# Reading a nanobody's interface with a Streptomyces DUF732 protein

The starting design is a nanobody that sits against a mostly helical face of its target, a DUF732 domain-containing protein from Streptomyces.

Target sequence: MNHTRTAIVIAAAGLLLAGCSSSTPPKVDGRPATAVNPSTSSPDQASDTARKSAAEDAVYVLQARKGDPGDFTNTDPSIITSQGHDICKMLDAGQTVENVVARTQQDFNDKATGALIGAAPALCPQHQAKIDAWTAALN

Starting nanobody: QLQLVESGGGLVQAGGSMRLSCAASGSIEKYRVGWHRQAPGKQRELVAAILVGNTKYDDSVKGRFTISRDNTKNTVYLQMNSLKVEDTAVYYCARRDRLLDPGPYWGQGTQVTVSS

Predicted starting complex, target first:
Amino acid sequence: MNHTRTAIVIAAAGLLLAGCSSSTPPKVDGRPATAVNPSTSSPDQASDTARKSAAEDAVYVLQARKGDPGDFTNTDPSIITSQGHDICKMLDAGQTVENVVARTQQDFNDKATGALIGAAPALCPQHQAKIDAWTAALN
Amino acid sequence: QLQLVESGGGLVQAGGSMRLSCAASGSIEKYRVGWHRQAPGKQRELVAAILVGNTKYDDSVKGRFTISRDNTKNTVYLQMNSLKVEDTAVYYCARRDRLLDPGPYWGQGTQVTVSS
Repeated sequence: MNHTRTAIVIAAAGLLLAGCSSSTPPKVDGRPATAVNPSTSSPDQASDTARKSAAEDAVYVLQARKGDPGDFTNTDPSIITSQGHDICKMLDAGQTVENVVARTQQDFNDKATGALIGAAPALCPQHQAKIDAWTAALN
Repeated sequence: QLQLVESGGGLVQAGGSMRLSCAASGSIEKYRVGWHRQAPGKQRELVAAILVGNTKYDDSVKGRFTISRDNTKNTVYLQMNSLKVEDTAVYYCARRDRLLDPGPYWGQGTQVTVSS
């Protein structure tokens, strides 16, 4: 009897790097948007990217809170946005919305899951159509 | 660095009740905190989790277990009622900040043993 979940657990999770699991992952939200360097950009571009990211985060938080006010009104905004960015990373990696829902449901109930995923287009608008299709299918 | 310390485990007869506590060295108020358990020879599995007012329970414990928290003490509780021998496991407290973190912050675990 093999649990697919276990296999997928993976190995992958174990390795990244750094090895030192606990002391290193002080992931404060401040994802370094400019760690990307697709453009060796001027300071003006970095500043504009940071303002756009902050605006997207603010919209995401508002939308998630609107979708599930009981769970998210008093939740630290950085916790909400970190979930949203992780949802977008899974979608960017090619995961289906259904798989992202299943992963999110491991940590959140159905209402919170719907709010977090339903708001994701604020952070990753390229996935809007997929998320809209998923939302429509819930009914 | 966040530390989570479980307590309250021990031996209890089937049908009995027990409350586990998880004391955190930092704030839990706006974080997802939960309990997992690992029985001998089995994989660690989610039992219950809480984020603010949102609760999630494994189907095997619904109606018998209740998760709650006291933000002034940075403590999360698991009230376990109508205990069954199959609830025997090491119970771990966890705090997860992000969906893609490799794993939550874990406590050391507390043993719960339910005798028939």

Numbering runs sequentially along each chain, not by an antibody scheme. In CDR1, R32 meets target D107. In CDR2, L51, V52, N54 and K56 reach target F108, T75, D71 and Q105, respectively. In CDR3, R96 and R98 form salt bridges with target D107 and D86, while L99 and L100 lie along the target helix bearing D86 and M90.

All structures and effects on binding here are computed, not measured, and reflect a structure prediction model's view of the interface. Each round is compared with the baseline, the best design so far.

## Round 1

Q: What follows from G53->H and K56->Y in CDR2?

A: The calculation disfavors the pair. G53 only grazes target D71, whereas K56 rests against target Q105 and Q106 and hydrogen-bonds to the Q105 backbone. The variant cannot be placed reliably. The two added rings may crowd the loop, but neither replacement can be singled out.

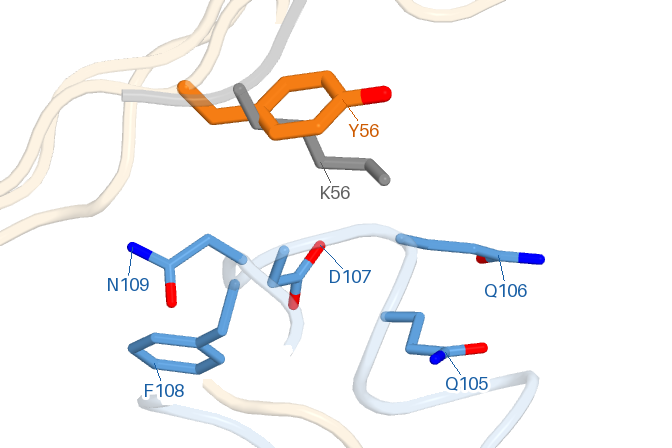
K56->Y is shown by target Q105 through N109, with the old side chain gray, the new one orange and target residues blue. Here and below, any dashes link polar atoms that lie close in one sampled model; the text goes by what most predictions agree on, which may be fewer bonds.

## Round 2

Q: How does L100->K in CDR3 fare?

A: It is strongly disfavored. L100 leans on target D86, K89 and M90, with a backbone hydrogen bond to D86, and the lysine variant has no dependable docking position. Losing a compact hydrophobic side chain probably hurts, as may bringing a positive charge near target K89.

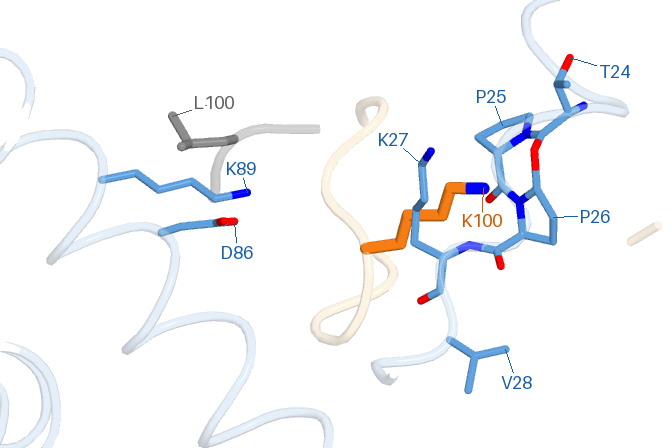
L100->K is laid onto the earlier design's pose, with target T24 through V28, D86 and K89.

## Round 3

Q: What does R98->S do in CDR3?

A: The calculation strongly favors it, and S98 enters the baseline. R98 touches target S82 and forms a salt bridge with D86, but also sits near the positive K89. Serine only brushes target D86 and R103, and the pose shifts. Relief from bulk or repulsion may outweigh the lost salt bridge.

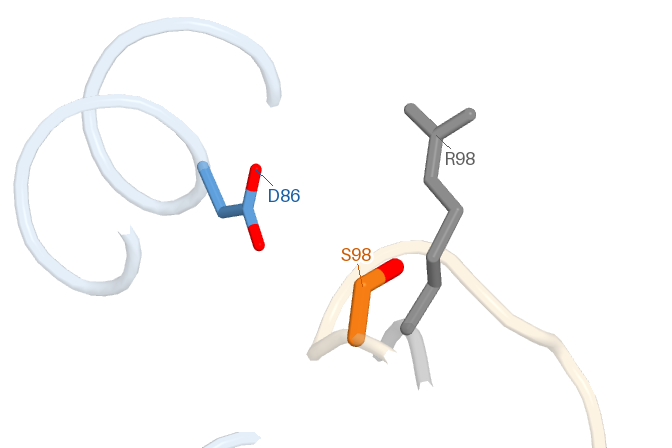
R98->S appears beside target D86, with the old binder laid onto the new pose.

## Round 4

Q: What is the effect of L100->Y in CDR3?

A: Tyrosine is strongly disfavored. It meets target D86, K89 and M90 just as leucine does, and binder L99 gains contact with target T104. The contacts do not explain the result, though a flat ring may fit this surface less well than a branched chain.

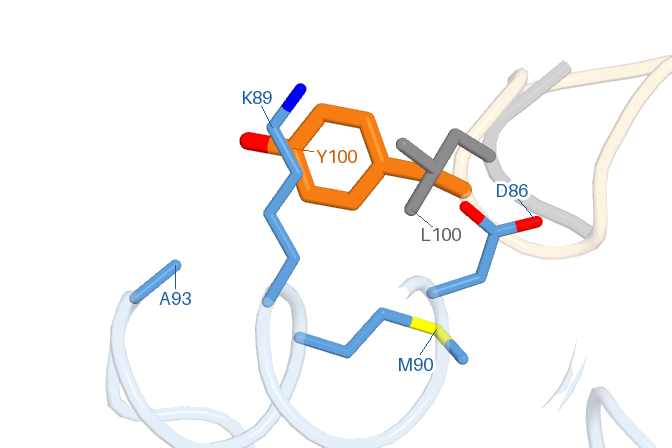
L100->Y is shown with target D86, K89, M90 and A93.

## Round 5

Q: How does S98->T in CDR3 compare with the baseline?

A: It is disfavored. Both side chains merely skim target D86 and R103. Elsewhere, binder K30 gains a salt bridge with target D76, while binder K56 loses a hydrogen bond to the backbone of target F108. Threonine's extra methyl group may alter the loop's shape, but the local contacts offer no explanation.

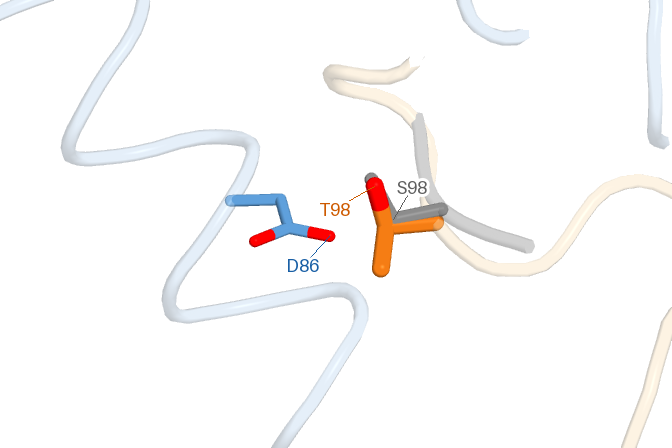
S98->T is shown next to target D86.

## Round 6

Q: What happens when V52->A in CDR2 accompanies L100->Y in CDR3?

A: The combination is disfavored. V52 touches target T75 and I79, while alanine keeps only T75. Y100 retains leucine's neighbors. Binder L99 gains contact with target F108, and binder K56 loses its bond to that residue's backbone. Given round 4, tyrosine is the likelier cause.

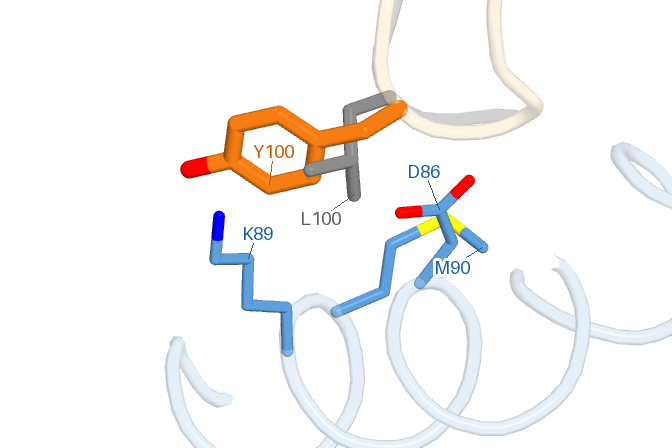
L100->Y appears with target D86, K89 and M90.

## Round 7

Q: What does V52->A do alone?

A: The calculation is about neutral, so the baseline keeps valine. Alanine still reaches target T75 and I79, suggesting that valine's extra carbons add little. Binder K56 again loses its bond to the target F108 backbone, so that loss need not be costly.

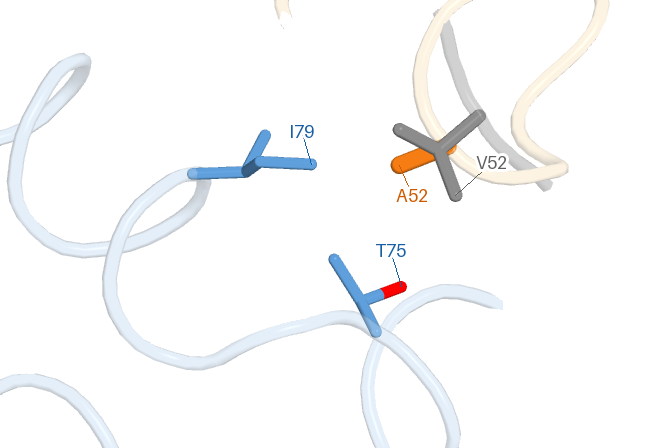
V52->A is shown beside target T75 and I79.

## Round 8

Q: How do V52->A and N54->S fare together in CDR2?

A: They are favored, and both join the baseline. A52 gives up target I79 but adds a backbone hydrogen bond to its contact with T75. S54 stays against target D71 and F108, trading asparagine's hydrogen bond to D71 for one to N109. Binder K56 loses its bond to target F108.

Since V52->A alone is neutral, the gain probably comes from the short, hydrogen-bonding serine, either by itself or in concert with alanine.

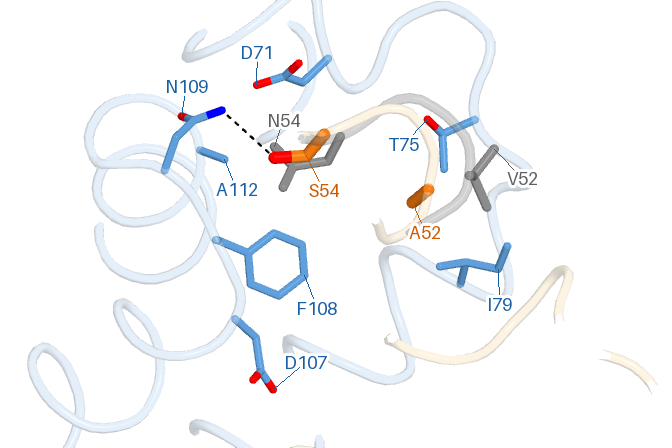
N54->S and V52->A are shown with target D71, T75, I79, F108 and N109.

## Round 9

Q: What comes of L99->W with L100->S in CDR3?

A: The calculation strongly disfavors them. L99 nestles among target Q83, D86, I87, M90 and D107, with backbone hydrogen bonds to D86 and R103, while L100 covers target D86, K89 and M90. No trustworthy arrangement emerges for the variant. Tryptophan may be too large and serine too small and polar, but their effects are not separated.

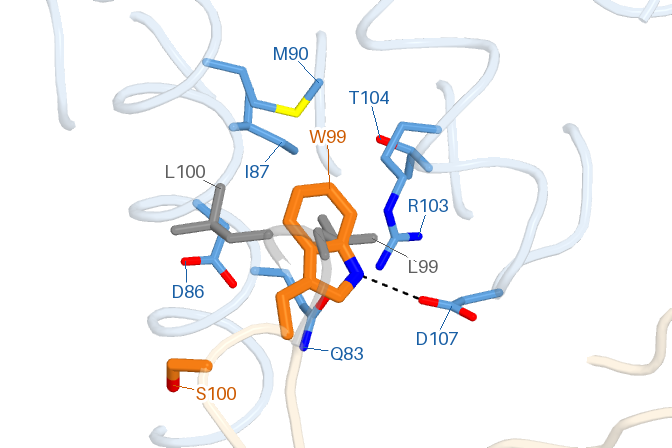
L99->W and L100->S appear among target Q83, D86, I87, M90, R103, T104 and D107.

## Round 10

Q: How does L100->Y fare now that the baseline carries A52 and S54?

A: Once more it is strongly disfavored. Tyrosine keeps leucine's contacts with target D86, K89 and M90, but binder S54 loses its hydrogen bond to target N109. The revised CDR2 evidently does not make the ring acceptable.

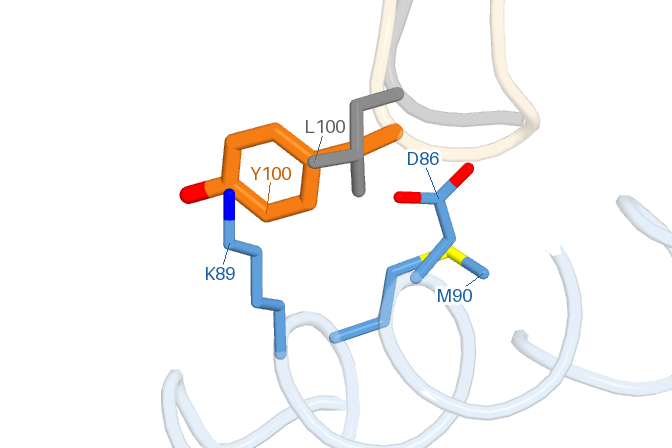
L100->Y is drawn against target D86, K89 and M90.

## Round 11

Q: What results from L51->F and S54->H in CDR2?

A: This pair is strongly disfavored. L51 touches target F108, and phenylalanine adds I79 and Q83. H54 keeps target D71 and F108, adds F72, and replaces the N109 hydrogen bond with bonds to T75 and the D71 backbone.

Other contacts rearrange: binder K30 leaves target I79, binder A52 moves from target T75 to I79, and binder R32 switches its hydrogen bond from target Q106 to Q83. The added bulk may unsettle the wider fit, so new contacts need not mean better predicted binding.

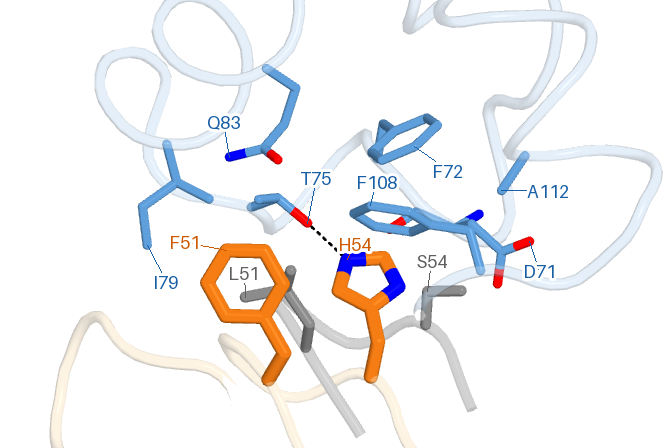
S54->H and L51->F are shown with target D71, F72, T75, I79, Q83 and F108.

## Round 12

Q: Where does L100->F in CDR3 leave the design?

A: It is strongly disfavored by the calculation. Phenylalanine keeps target K89 and M90 but loses D86, and binder R96 slips off target R103. Because phenylalanine lacks tyrosine's hydroxyl, their shared ring looks like the problem.

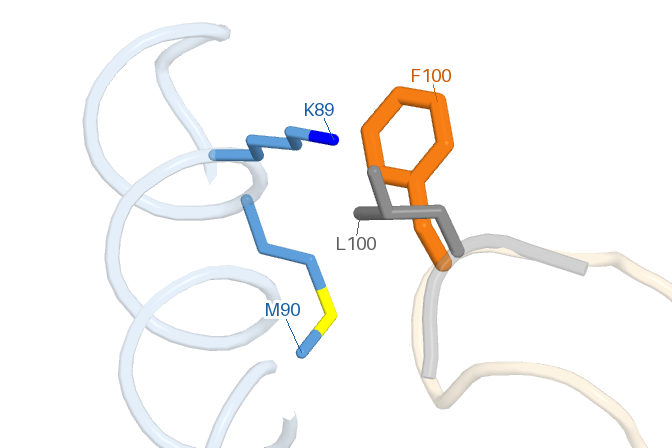
L100->F appears by target K89 and M90, with the old binder laid onto the new pose.

## Round 13

Q: What does L99->R do in CDR3?

A: Arginine is strongly disfavored. Leucine's neighbors include the hydrophobic target residues I87 and M90, while the variant's placement is too uncertain to give contacts. A long, charged side chain probably suits that site poorly, especially near target R103.

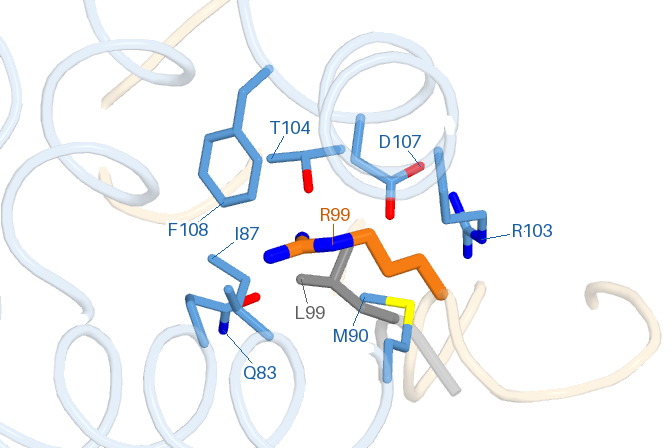
L99->R is laid onto the earlier design's pose, among target Q83, I87, M90, R103 and D107.

## Round 14

Q: How do L99->Y and L100->Y fare together in CDR3?

A: The calculation strongly disfavors the double replacement. Both leucines lie against target D86 and M90, but the variant finds no convincing position. L100->Y is costly by itself, so this round says little about Y99 alone.

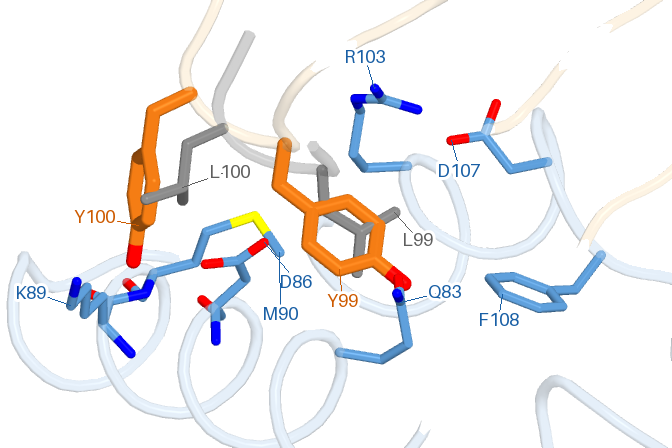
L99->Y and L100->Y are laid onto the earlier design's pose, near target Q83, D86, K89, M90, R103 and D107.

## Round 15

Q: What is the effect of P104->L in CDR3?

A: It is favored, and L104 is carried into the baseline. Neither proline nor leucine touches the target consistently. Binder R96 gains a hydrogen bond to target Q106 and shifts its packing from target R103 to D107, while binder L100 loses target M90. The benefit is probably indirect, perhaps because removing proline's rigid ring lets the loop settle differently.

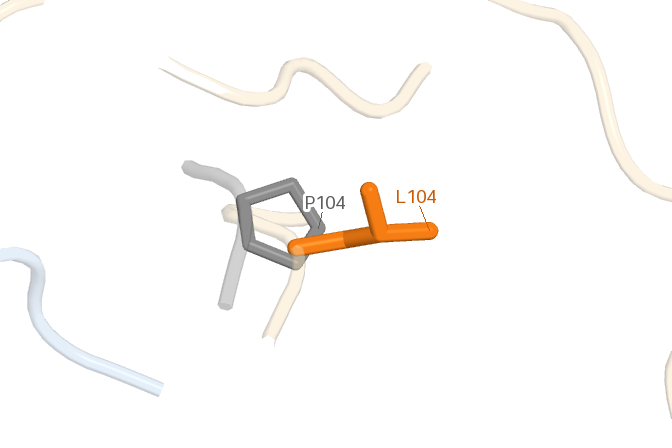
P104->L is shown with no target residue close enough to draw.

## Round 16

Q: How does L99->E in CDR3 turn out?

A: Glutamate is strongly disfavored. L99 sits among target Q83, D86, I87, M90, R103 and D107, and the variant cannot be docked with confidence. Burying an acid near two aspartates is probably costly. With arginine also disfavored, the site appears to prefer a nonpolar side chain to either charge.

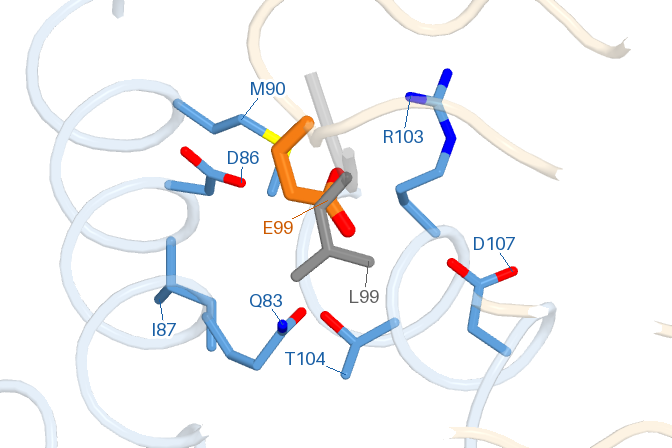
L99->E is laid onto the earlier design's pose, with target Q83, D86, I87, M90, R103 and D107.

## Round 17

Q: What follows from L100->D and L104->D in CDR3?

A: The calculation strongly disfavors them. L100 rests on target D86 and K89. Aspartate forms a salt bridge with target K89 and touches M90, but puts its negative charge near D86. D104, like L104, makes no lasting target contact, and binder S54 loses its bond to target N109. Repulsion and the loss of leucine's shape may outweigh the salt bridge, though neither replacement is tested alone.

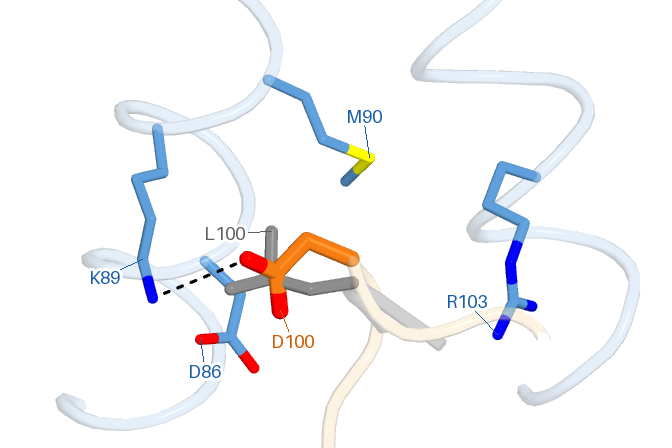
L100->D is shown with target D86, K89, M90 and R103.

## The final design and what the target wants

The best design comes from round 15 and carries V52->A, N54->S, R98->S and P104->L. The calculation strongly favors it over the start, and its interface is predicted with confidence.

Final nanobody: QLQLVESGGGLVQAGGSMRLSCAASGSIEKYRVGWHRQAPGKQRELVAAILAGSTKYDDSVKGRFTISRDNTKNTVYLQMNSLKVEDTAVYYCARRDSLLDPGLYWGQGTQVTVSS

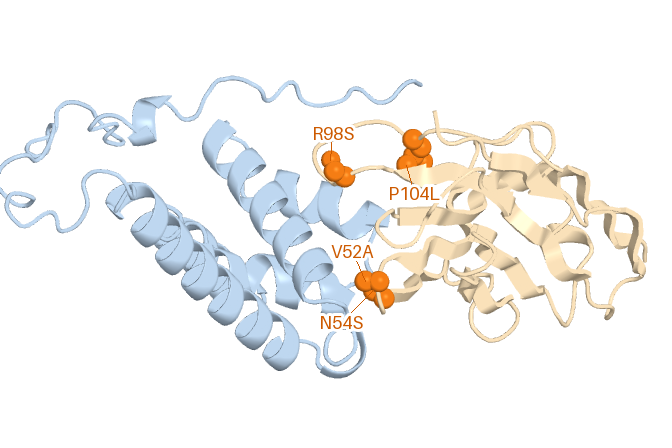
The whole final complex is shown with the target pale blue, the binder pale orange and side chains that differ from the start as orange spheres.

The predictions favor two leucines at the center of CDR3: L99 among target Q83, I87, M90 and R103, and L100 against target D86 and K89. Around them, binder R32 and R96 form salt bridges with target D107, binder L51 meets target F108, and binder K56 lies along target Q105, Q106, F108 and N109. None of those four is replaced alone, so their roles are inferred from contacts.

Small side chains are favored nearby: serine at binder position 98, and serine at 54, hydrogen-bonding to target N109, together with alanine at 52. At binder position 104, leucine is preferred to proline without steady target contact.

The predictions argue against aromatic or charged replacements for L99 and L100, arginine or threonine at binder position 98, and the pairs of bulky rings tried in CDR2. On this surface, a fitting shape appears to matter more than an extra contact or salt bridge.